# Antibody interface swaps against a PhiH1 repressor-like protein

The target was the PhiH1 repressor-like protein from Halobacteria: MMLLQLPTDRLILEELQDGRNLGANIADEIDRHKKTATKRLNQLEDYGLVRNIGRGVYEITPRGEIALAHIDEYDRESDQLEALIESEIESTE

The starting antibody Fv, numbered sequentially along each chain, was: VH: QVQLVQSGSEVKKPGASVKVSCKASGYKFTHGKLSWVRQAPGQGLEWMGWIRPALGKAKYGNNLQGRVTVTTDTSTATAYMEVRSLTSDDTAVYYCARLGPSFLELARDVWGQGTLVTVSS VL: DVVMTQSPLSLPVTLGQPASISCRSSQSLLHGNGNRYLNWFQQRPGQSPRRLIYKVSNRDSGVPDRFSGSGSGTTFTLKISRVEAEDVGIYYCMQRLNGLITFGQGTKVEIK

Predicted starting complex, target first:
């Protein structure tokens, strides 16, 4: 089950939709400490929403794009967002 | 339904400033970015900048040389765009727009109705 | 800055005939996730713009299938297979790579 930390996780995904970026730069852009942003980036990678492509550089995945598109439907007591992601991924391949 | 409703048209003299409001409804105002786009008569669209209301952080296009300030009031779900030191070249229709992520198919982009600002001596 | 250059800027067309609009970017629009964030917008006379196509070739909901988008390298094309009277307006390509947004100059489509 995905346990998102909002708004931080949403802000990370929003920042990455504009291109790959260093975790430190993401932290600066979203007004978070590097340690906080890195912890969330690692968690988002475990959920498959972002990808570390080496040397602390991250990018949003197609699953991350779908998650961001539906982020308002996130409910920590439900797997509704996970189900929406799986459904939309399957319809695109 | 998501709506962006802008303040009315304005007539200004060169050297003055103008502040256009954009009231949002139908979505969480603190989510995503809100852009400002202008269109001079007979001309194309020109992106002026966006603001991320959750942080109060803005990013601006290079074409307005620091004369533009975008702000928000989250308690009223309203964005504001101010252009200072107006010239006749600033005569345009000004739009606020929720353009969303470029990959978003489920929610349409939403534009305000536009605000005509006329700068004349 | 990424410069978007549209061609043609004026496109008179005959009803029922195809129309094609080109947009060229000054640099690659490829995102690290493999997507290209190139969108097409339509602005009908007297109206606000609206998105027609996102990510090069995906039609937004409610956009007729006579509209299609394609692209290779830095060149992108919007096609209208059979122009209808309601298709009159100005069409813009747009990119948003690296947090900045750039529109093309616009292509005015009108019925001749």
């Amino acid at each position: 089950m995905m346990l998102l930390q909002l708004p931080t996780d949403r802000l990370i995904l929003e920042e990455l939709q504009d291109g790959r970026n260093l975790g430190a730069n993401i932290a600066d852009e979203i007004d978070r400490h590097k340690k906080t942003a890195t912890k969330r980036l690692n968690q988002l990678e475990d959920y498959g929403l972002v990808r570390n492509i080496g040397r602390g550089v991250y990018e949003i995945t197609p699953r991350g794009e779908i998650a961001l598109a539906h982020i308002d439907e996130y409910d920590r007591e439900s797997d509704q967002l996970e189900a929406l992601i799986e459904s939309e991924i399957e319809s695109t391949e | 339904q998501v709506q962006l409703v802008q303040s009315g048209s304005e007539v200004k003299k060169p050297g003055a400033s103008v502040k256009v409001s954009c009231k949002a409804s139908g979505y969480k105002f603190t989510h995503g970015k809100l852009s400002w786009v202008r269109q001079a008569p007979g001309q194309g669209l020109e992106w002026m900048g966006w603001i991320r209301p959750a942080l109060g952080k803005a990013k601006y296009g290079n074409n307005l040389q620091g004369r533009v300030t975008v702000t928000t009031d989250t308690s009223t779900a309203t964005a504001y765009m101010e252009v200072r030191s107006l010239t006749s070249d600033d005569t345009a229709v000004y739009y606020c727009a929720r353009l969303g992520p470029s990959f978003l198919e489920l929610a349409r982009d939403v534009w305000g109705q536009g605000t005509l600002v006329t700068v004349s001596s | 800055d990424v410069v978007m250059t549209q061609s043609p800027l004026s496109l008179p067309v005959t009803l029922g005939q195809p129309a094609s609009i080109s947009c060229r970017s000054s640099q690659s629009l490829l995102h690290g996730n493999g997507n290209r964030y190139l969108n097409w917008f339509q602005q009908r006379p007297g109206q606000s713009p609206r998105r027609l196509i996102y990510k090069v070739s995906n039609r937004d909901s409610g956009v007729p299938d006579r509209f299609s988008g394609s692209g290779s390298g830095t060149t992108f094309t919007l096609k209208i297979s059979r122009v209808e009277a309601e298709d009159v307006g100005i069409y813009y390509c747009m990119q948003r790579l690296n947090g900045l947004i750039t529109f093309g100059q616009g292509t005015k489509v009108e019925i001749k």

All structures, and all gains or losses in binding, were computed rather than measured.

## Heavy-chain L106Y / light-chain H31D

Heavy-chain Leu106 rested against target His70, while light-chain His31 lay on target Gly19 and hydrogen-bonded to its backbone. L106Y/H31D was expected to raise affinity, and this design became the incumbent. Tyr106 covered target Ala69 as well as His70. Asp31 sat near the like-charged target Glu59, and light-chain Asn33, Asn35 and Tyr37 lost their hydrogen bonds to target Glu65. These mixed changes did not explain the gain.

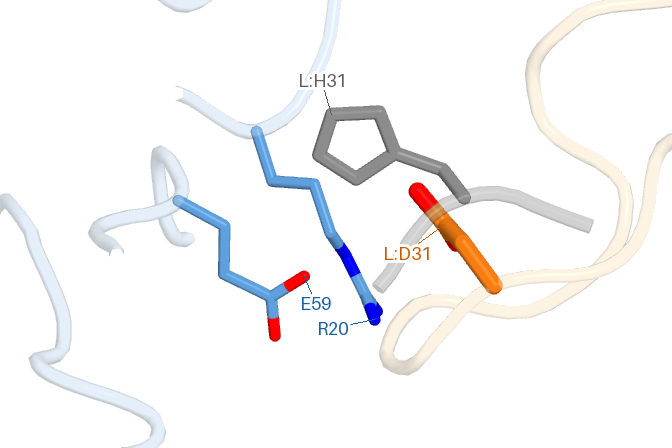
Light-chain H31D, with the old side chain (gray) overlaid on the new (orange) near target Arg20 and Glu59 (blue). Here and below, any dashes link polar atoms that lie close in one sampled model; the text counts only contacts that most of the models share.

## Heavy-chain G32F

Heavy-chain Gly32 hydrogen-bonded through its backbone to target Glu14. As a result of G32F, predicted affinity decreased sharply. Phe32 only grazed Glu14, suggesting that its bulk prevented the close approach the bond required.

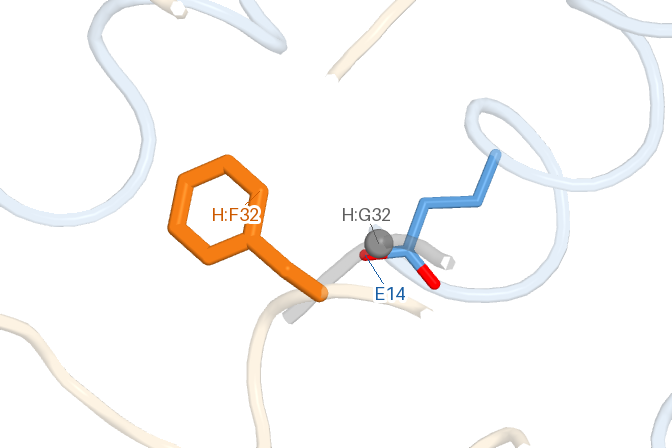
Heavy-chain G32F beside target Glu14.

## Heavy-chain Y106A / light-chain N98V

Heavy-chain Tyr106 covered target Ala69 and His70, and light-chain Asn98 bonded backbone to backbone with target Asp18. Y106A/N98V essentially left modelled binding as it was, and the incumbent stayed. Both positions largely lost contact, perhaps offset by gains elsewhere, including a salt bridge from heavy-chain Lys33 to target Glu15.

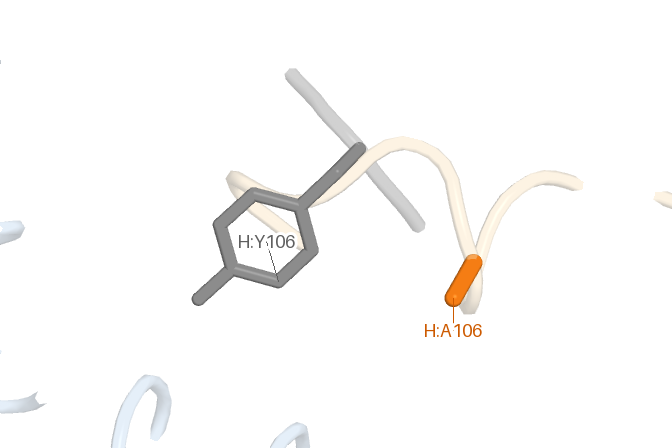
Heavy-chain Y106A, with the old binder laid onto the new pose.

## Heavy-chain K57M/K59R

Heavy-chain Lys57 bonded to the backbone of target Asp28 and Glu29 and formed a salt bridge with target Asp31; heavy-chain Lys59 merely brushed Glu29. With K57M/K59R, the binder was predicted to hold the target far less firmly. Arg59 gained a salt bridge to Glu29, but Met57 scarcely touched the acidic patch. Methionine lacks lysine's charged, hydrogen-bonding tip, which was the likely problem.

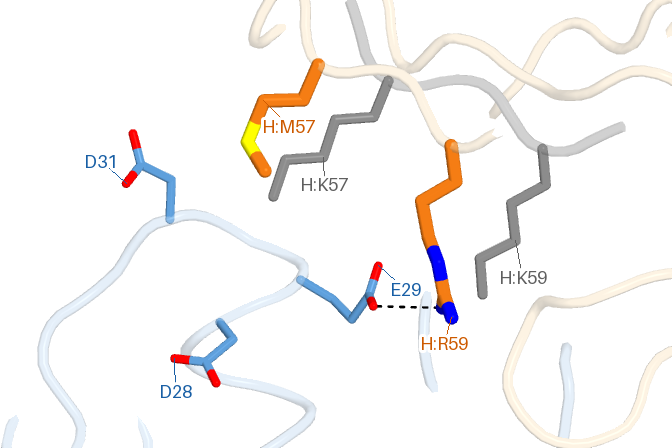
Heavy-chain K57M/K59R with target Asp28, Glu29 and Asp31.

## Heavy-chain L55A/F103M

Heavy-chain Leu55 nestled against target Leu11 and Ile30, while heavy-chain Phe103 skimmed target Gln17, Glu65 and Ala69. The computed binding call for L55A/F103M was a large loss. Met103 settled against Gln17 and Glu65, but Ala55 reached only Ile30, and heavy-chain Lys57 lost its hydrogen bonds and salt bridge. Shortening the leucine may have loosened this part of CDR-H2, although neither swap was tested alone.

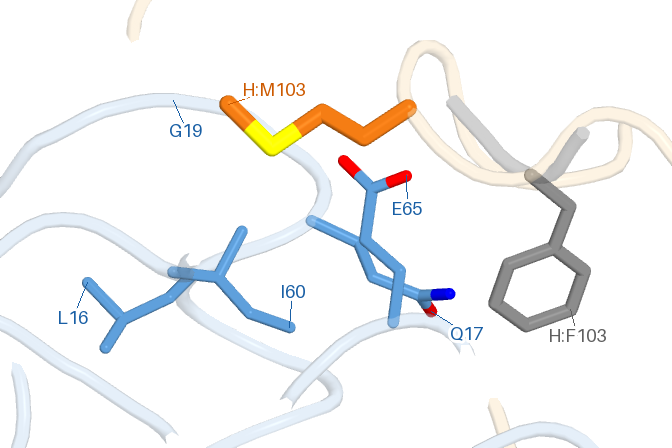
Heavy-chain F103M in overlay, near target residues including Gln17 and Glu65.

## Heavy-chain G32K/P101L

Heavy-chain Gly32 made its backbone bond to target Glu14, and heavy-chain Pro101 leaned on target Gln17. G32K/P101L was expected to lower affinity greatly. The binder could not be placed reliably, so its contacts were unknown. Crowding at position 32 would fit the G32F result, but the proline swap may also have contributed.

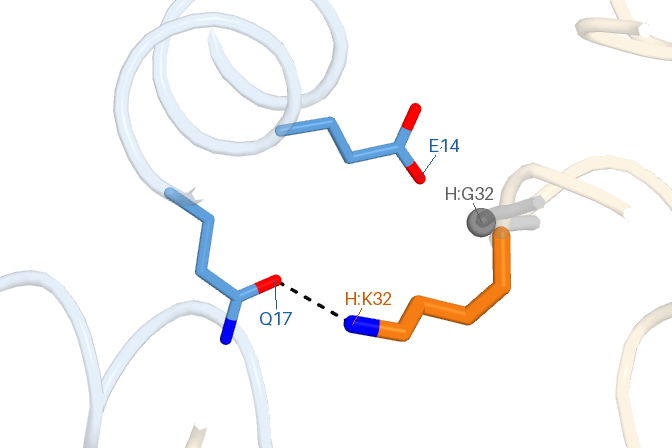
Heavy-chain G32K with target Glu14 and Gln17.

## Light-chain N33D

Light-chain Asn33 hydrogen-bonded to target Arg51. After N33D, predicted affinity held, and the incumbent was retained. Asp33 lay near the negative charge of target Glu59. New contacts elsewhere, such as light-chain Tyr37 against target Asp18, may have balanced any repulsion.

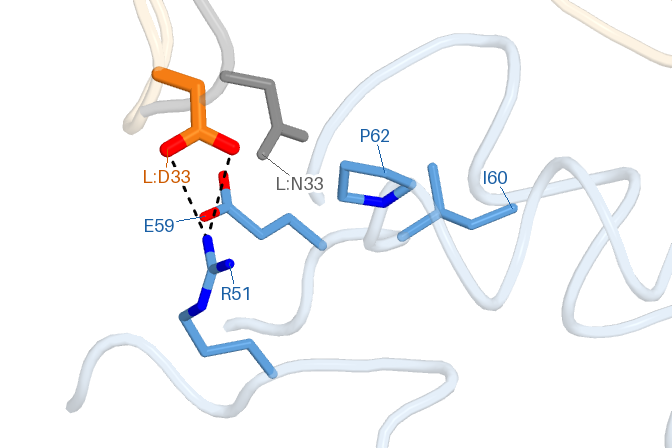
Light-chain N33D with target Arg51, Glu59, Ile60 and Pro62.

## Light-chain R96A

Light-chain Arg96 formed a salt bridge with target Asp18. What R96A did was boost modelled binding, making this design the incumbent. Ala96 hardly reached Asp18, so the contacts offered no direct explanation. Possibly arginine was redundant and costly to bury, since heavy-chain Lys33 and Arg52 could also pair with that aspartate.

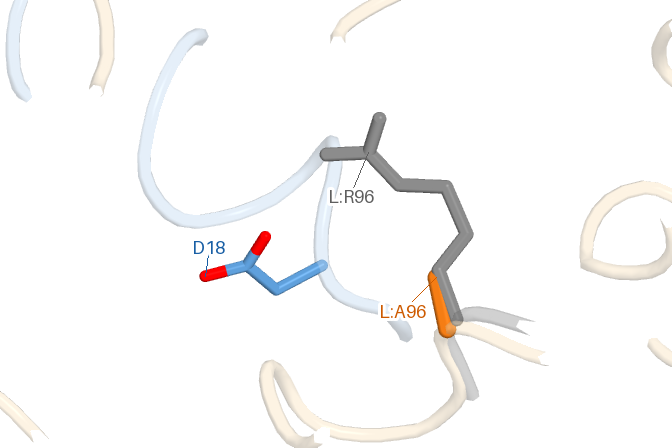
Light-chain R96A beside target Asp18.

## Heavy-chain A54E / light-chain N98Q

Heavy-chain Ala54 lightly touched target Arg10 and Leu11, and light-chain Asn98 shared a backbone bond with target Asp18. With A54E/N98Q, the binder was predicted to hold the target less firmly. Glu54 paired with Arg10 and pressed against target Pro7 and Leu11, but the binder shifted and Gln98 disengaged. Heavy-chain Thr30 lost its bond to Arg10, and heavy-chain Arg52 its bond to the backbone of target Glu14. These losses probably outweighed the new salt bridge.

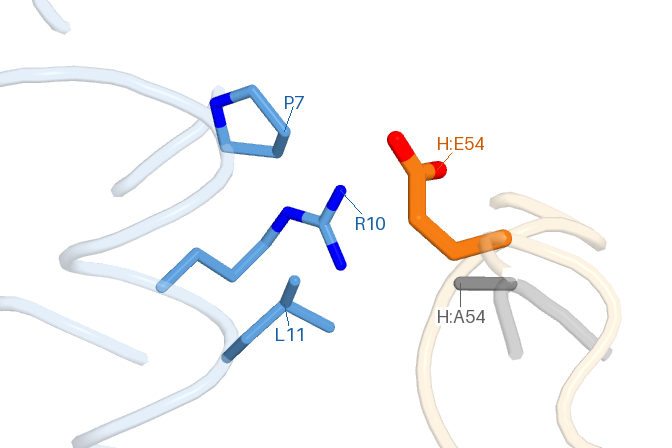
Heavy-chain A54E with target Pro7, Arg10 and Leu11.

## Light-chain G32S

Light-chain Gly32 made glancing contact with target Arg20 and Glu59. The computed binding call for G32S was no appreciable change, and the swap was not kept. Ser32 hydrogen-bonded to both residues, perhaps merely replacing bonds to water.

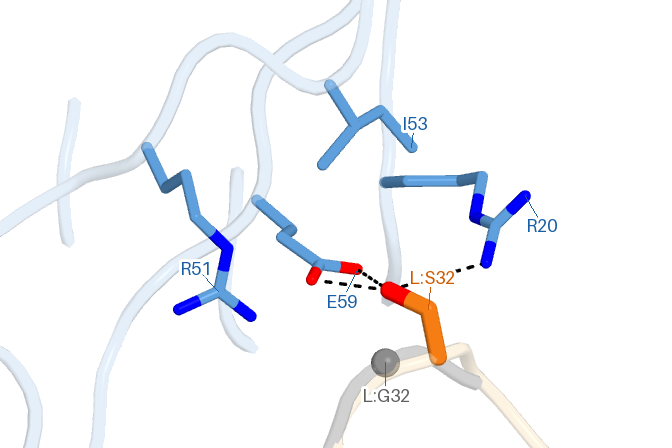
Light-chain G32S with target Arg20, Arg51, Ile53 and Glu59.

## Light-chain N98Q

Light-chain Asn98 met target Asp18 through backbone atoms. N98Q alone was expected to leave affinity intact, and the incumbent stood. Gln98 preserved that bond and added another to the backbone of target Arg20. This tolerance pointed to heavy-chain A54E as the likelier liability in the earlier pair.

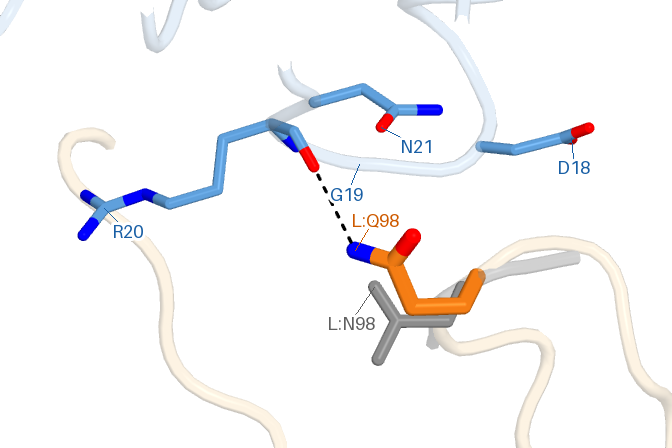
Light-chain N98Q with target Asp18, Gly19, Arg20 and Asn21.

## Heavy-chain K57Q / light-chain R36L

Heavy-chain Lys57 engaged target Asp28, Glu29 and Asp31, while light-chain Arg36 formed a salt bridge with target Glu65. As a result of K57Q/R36L, predicted affinity decreased steeply. No dependable structure of the complex emerged. Removing positive charges that faced acidic residues was a plausible cause, though the two swaps could not be separated.

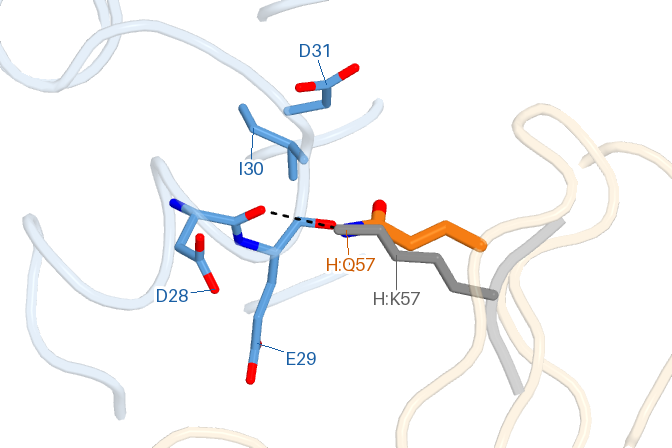
Heavy-chain K57Q with target Asp28, Glu29, Ile30 and Asp31.

## Heavy-chain A54E

Heavy-chain Ala54 sat just within reach of target Arg10 and Leu11. What A54E did on its own was reduce modelled binding. Glu54 again paired with Arg10, and the binder again shifted. Heavy-chain Thr30 lost its bond to Arg10, and heavy-chain Arg52 lost both its packing against target Glu14 and its bond to that residue's backbone. The glutamate apparently displaced a better arrangement.

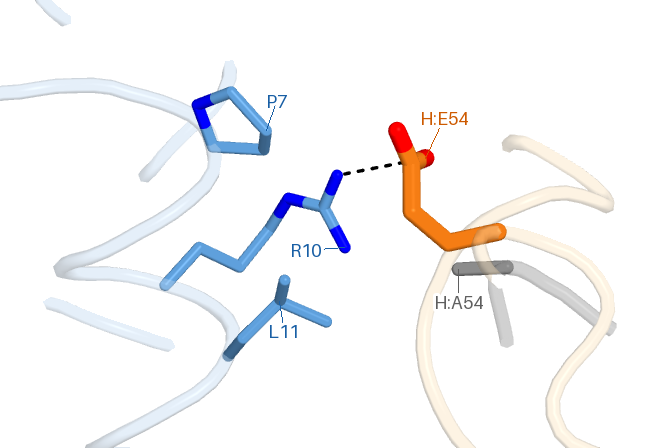
Heavy-chain A54E beside target Pro7, Arg10 and Leu11.

## Heavy-chain P101N / light-chain N98Q

Heavy-chain Pro101 now only brushed target Gln17, and light-chain Asn98 bonded to the backbone of target Asp18. With P101N/N98Q, the binder was predicted to hold the target about as firmly, and the incumbent remained. Asn101 hydrogen-bonded to Asp18 while Gln98 kept the backbone bond, so proline seemed dispensable here.

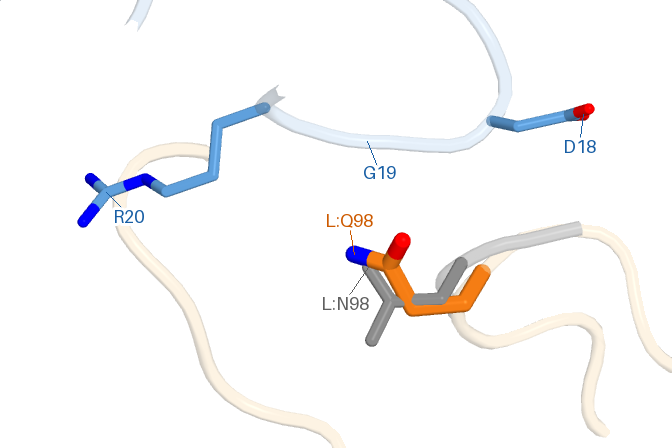
Light-chain N98Q beside target Asp18, Gly19 and Arg20.

## Light-chain L30A

Light-chain Leu30 had no consistent contact with the target. The computed binding call for L30A was essentially no change, and leucine was retained. Ala30 was equally detached, as expected for a position outside the interface.

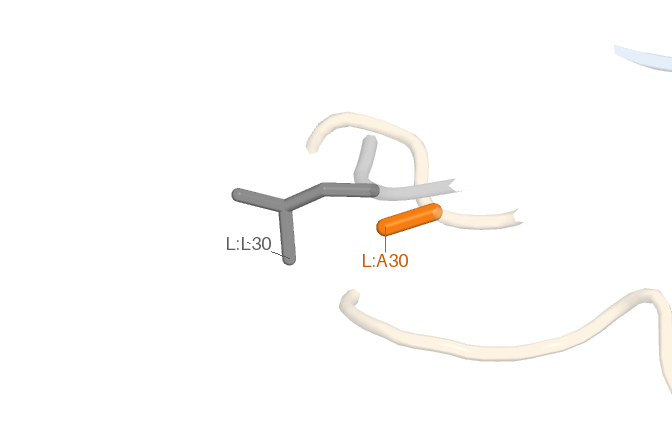
Light-chain L30A, with no target residue near enough to draw.

## Heavy-chain S102K

Heavy-chain Ser102, in CDR-H3, had no stable partner on the target. S102K was expected to lower affinity. Lys102 only grazed target Gln17, while heavy-chain Arg52 lost its salt bridge to target Asp18 and part of its hold on target Glu14. The cost appeared indirect, and a new salt bridge from heavy-chain Lys59 to target Glu29 did not cover it.

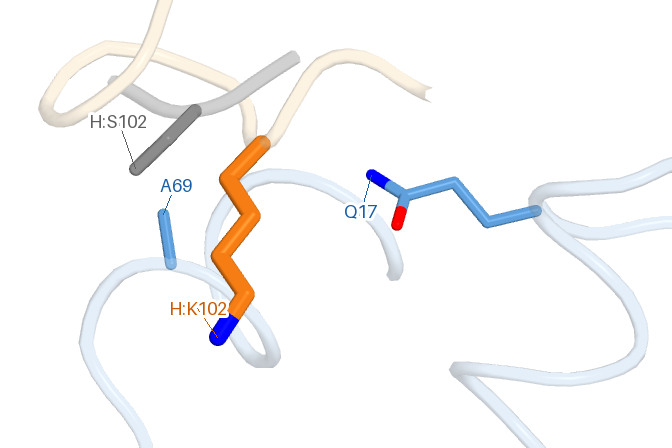
Heavy-chain S102K with target Gln17 and Ala69.

## Heavy-chain L106Y with light-chain H31D/R96A

The best design carried these three swaps and was predicted to bind far better than the starting antibody: VH: QVQLVQSGSEVKKPGASVKVSCKASGYKFTHGKLSWVRQAPGQGLEWMGWIRPALGKAKYGNNLQGRVTVTTDTSTATAYMEVRSLTSDDTAVYYCARLGPSFLEYARDVWGQGTLVTVSS VL: DVVMTQSPLSLPVTLGQPASISCRSSQSLLDGNGNRYLNWFQQRPGQSPRRLIYKVSNRDSGVPDRFSGSGSGTTFTLKISRVEAEDVGIYYCMQALNGLITFGQGTKVEIK

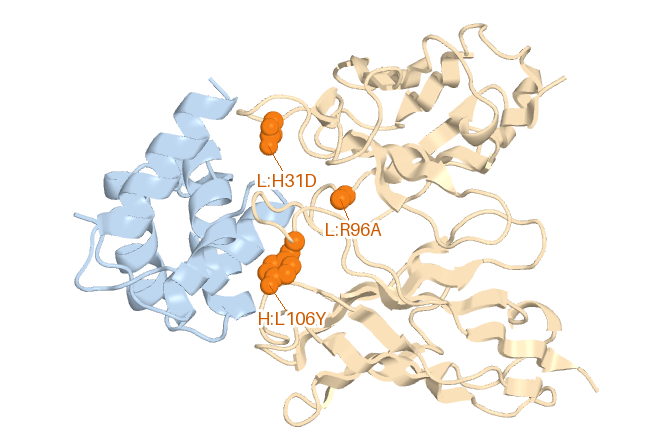
The final complex, with the target pale blue, the binder pale orange and the swapped side chains as orange spheres.

The predictions favored positive side chains placed precisely against this acidic target. Heavy-chain Lys57 served target Asp28, Glu29 and Asp31; heavy-chain Arg52 and Lys33 together met target Glu14, Glu15 and Asp18; and light-chain Arg36 and Lys55 paired with target Glu65. They also favored glycine at heavy-chain 32 and, less certainly, a hydrophobic side chain at heavy-chain 55 long enough to span target Leu11 and Ile30. Heavy-chain Phe103 and Leu104 added nonpolar contact around target Ala69 and His70.

More salt bridges were not always better: alanine was preferred to arginine at light-chain 96 and to glutamate at heavy-chain 54. Light-chain 30, 32, 33 and 98 tolerated change without benefit. The predictions argued against bulk at heavy-chain 32, lysine at heavy-chain 102 and, on the evidence of paired swaps, a neutral residue at heavy-chain 57.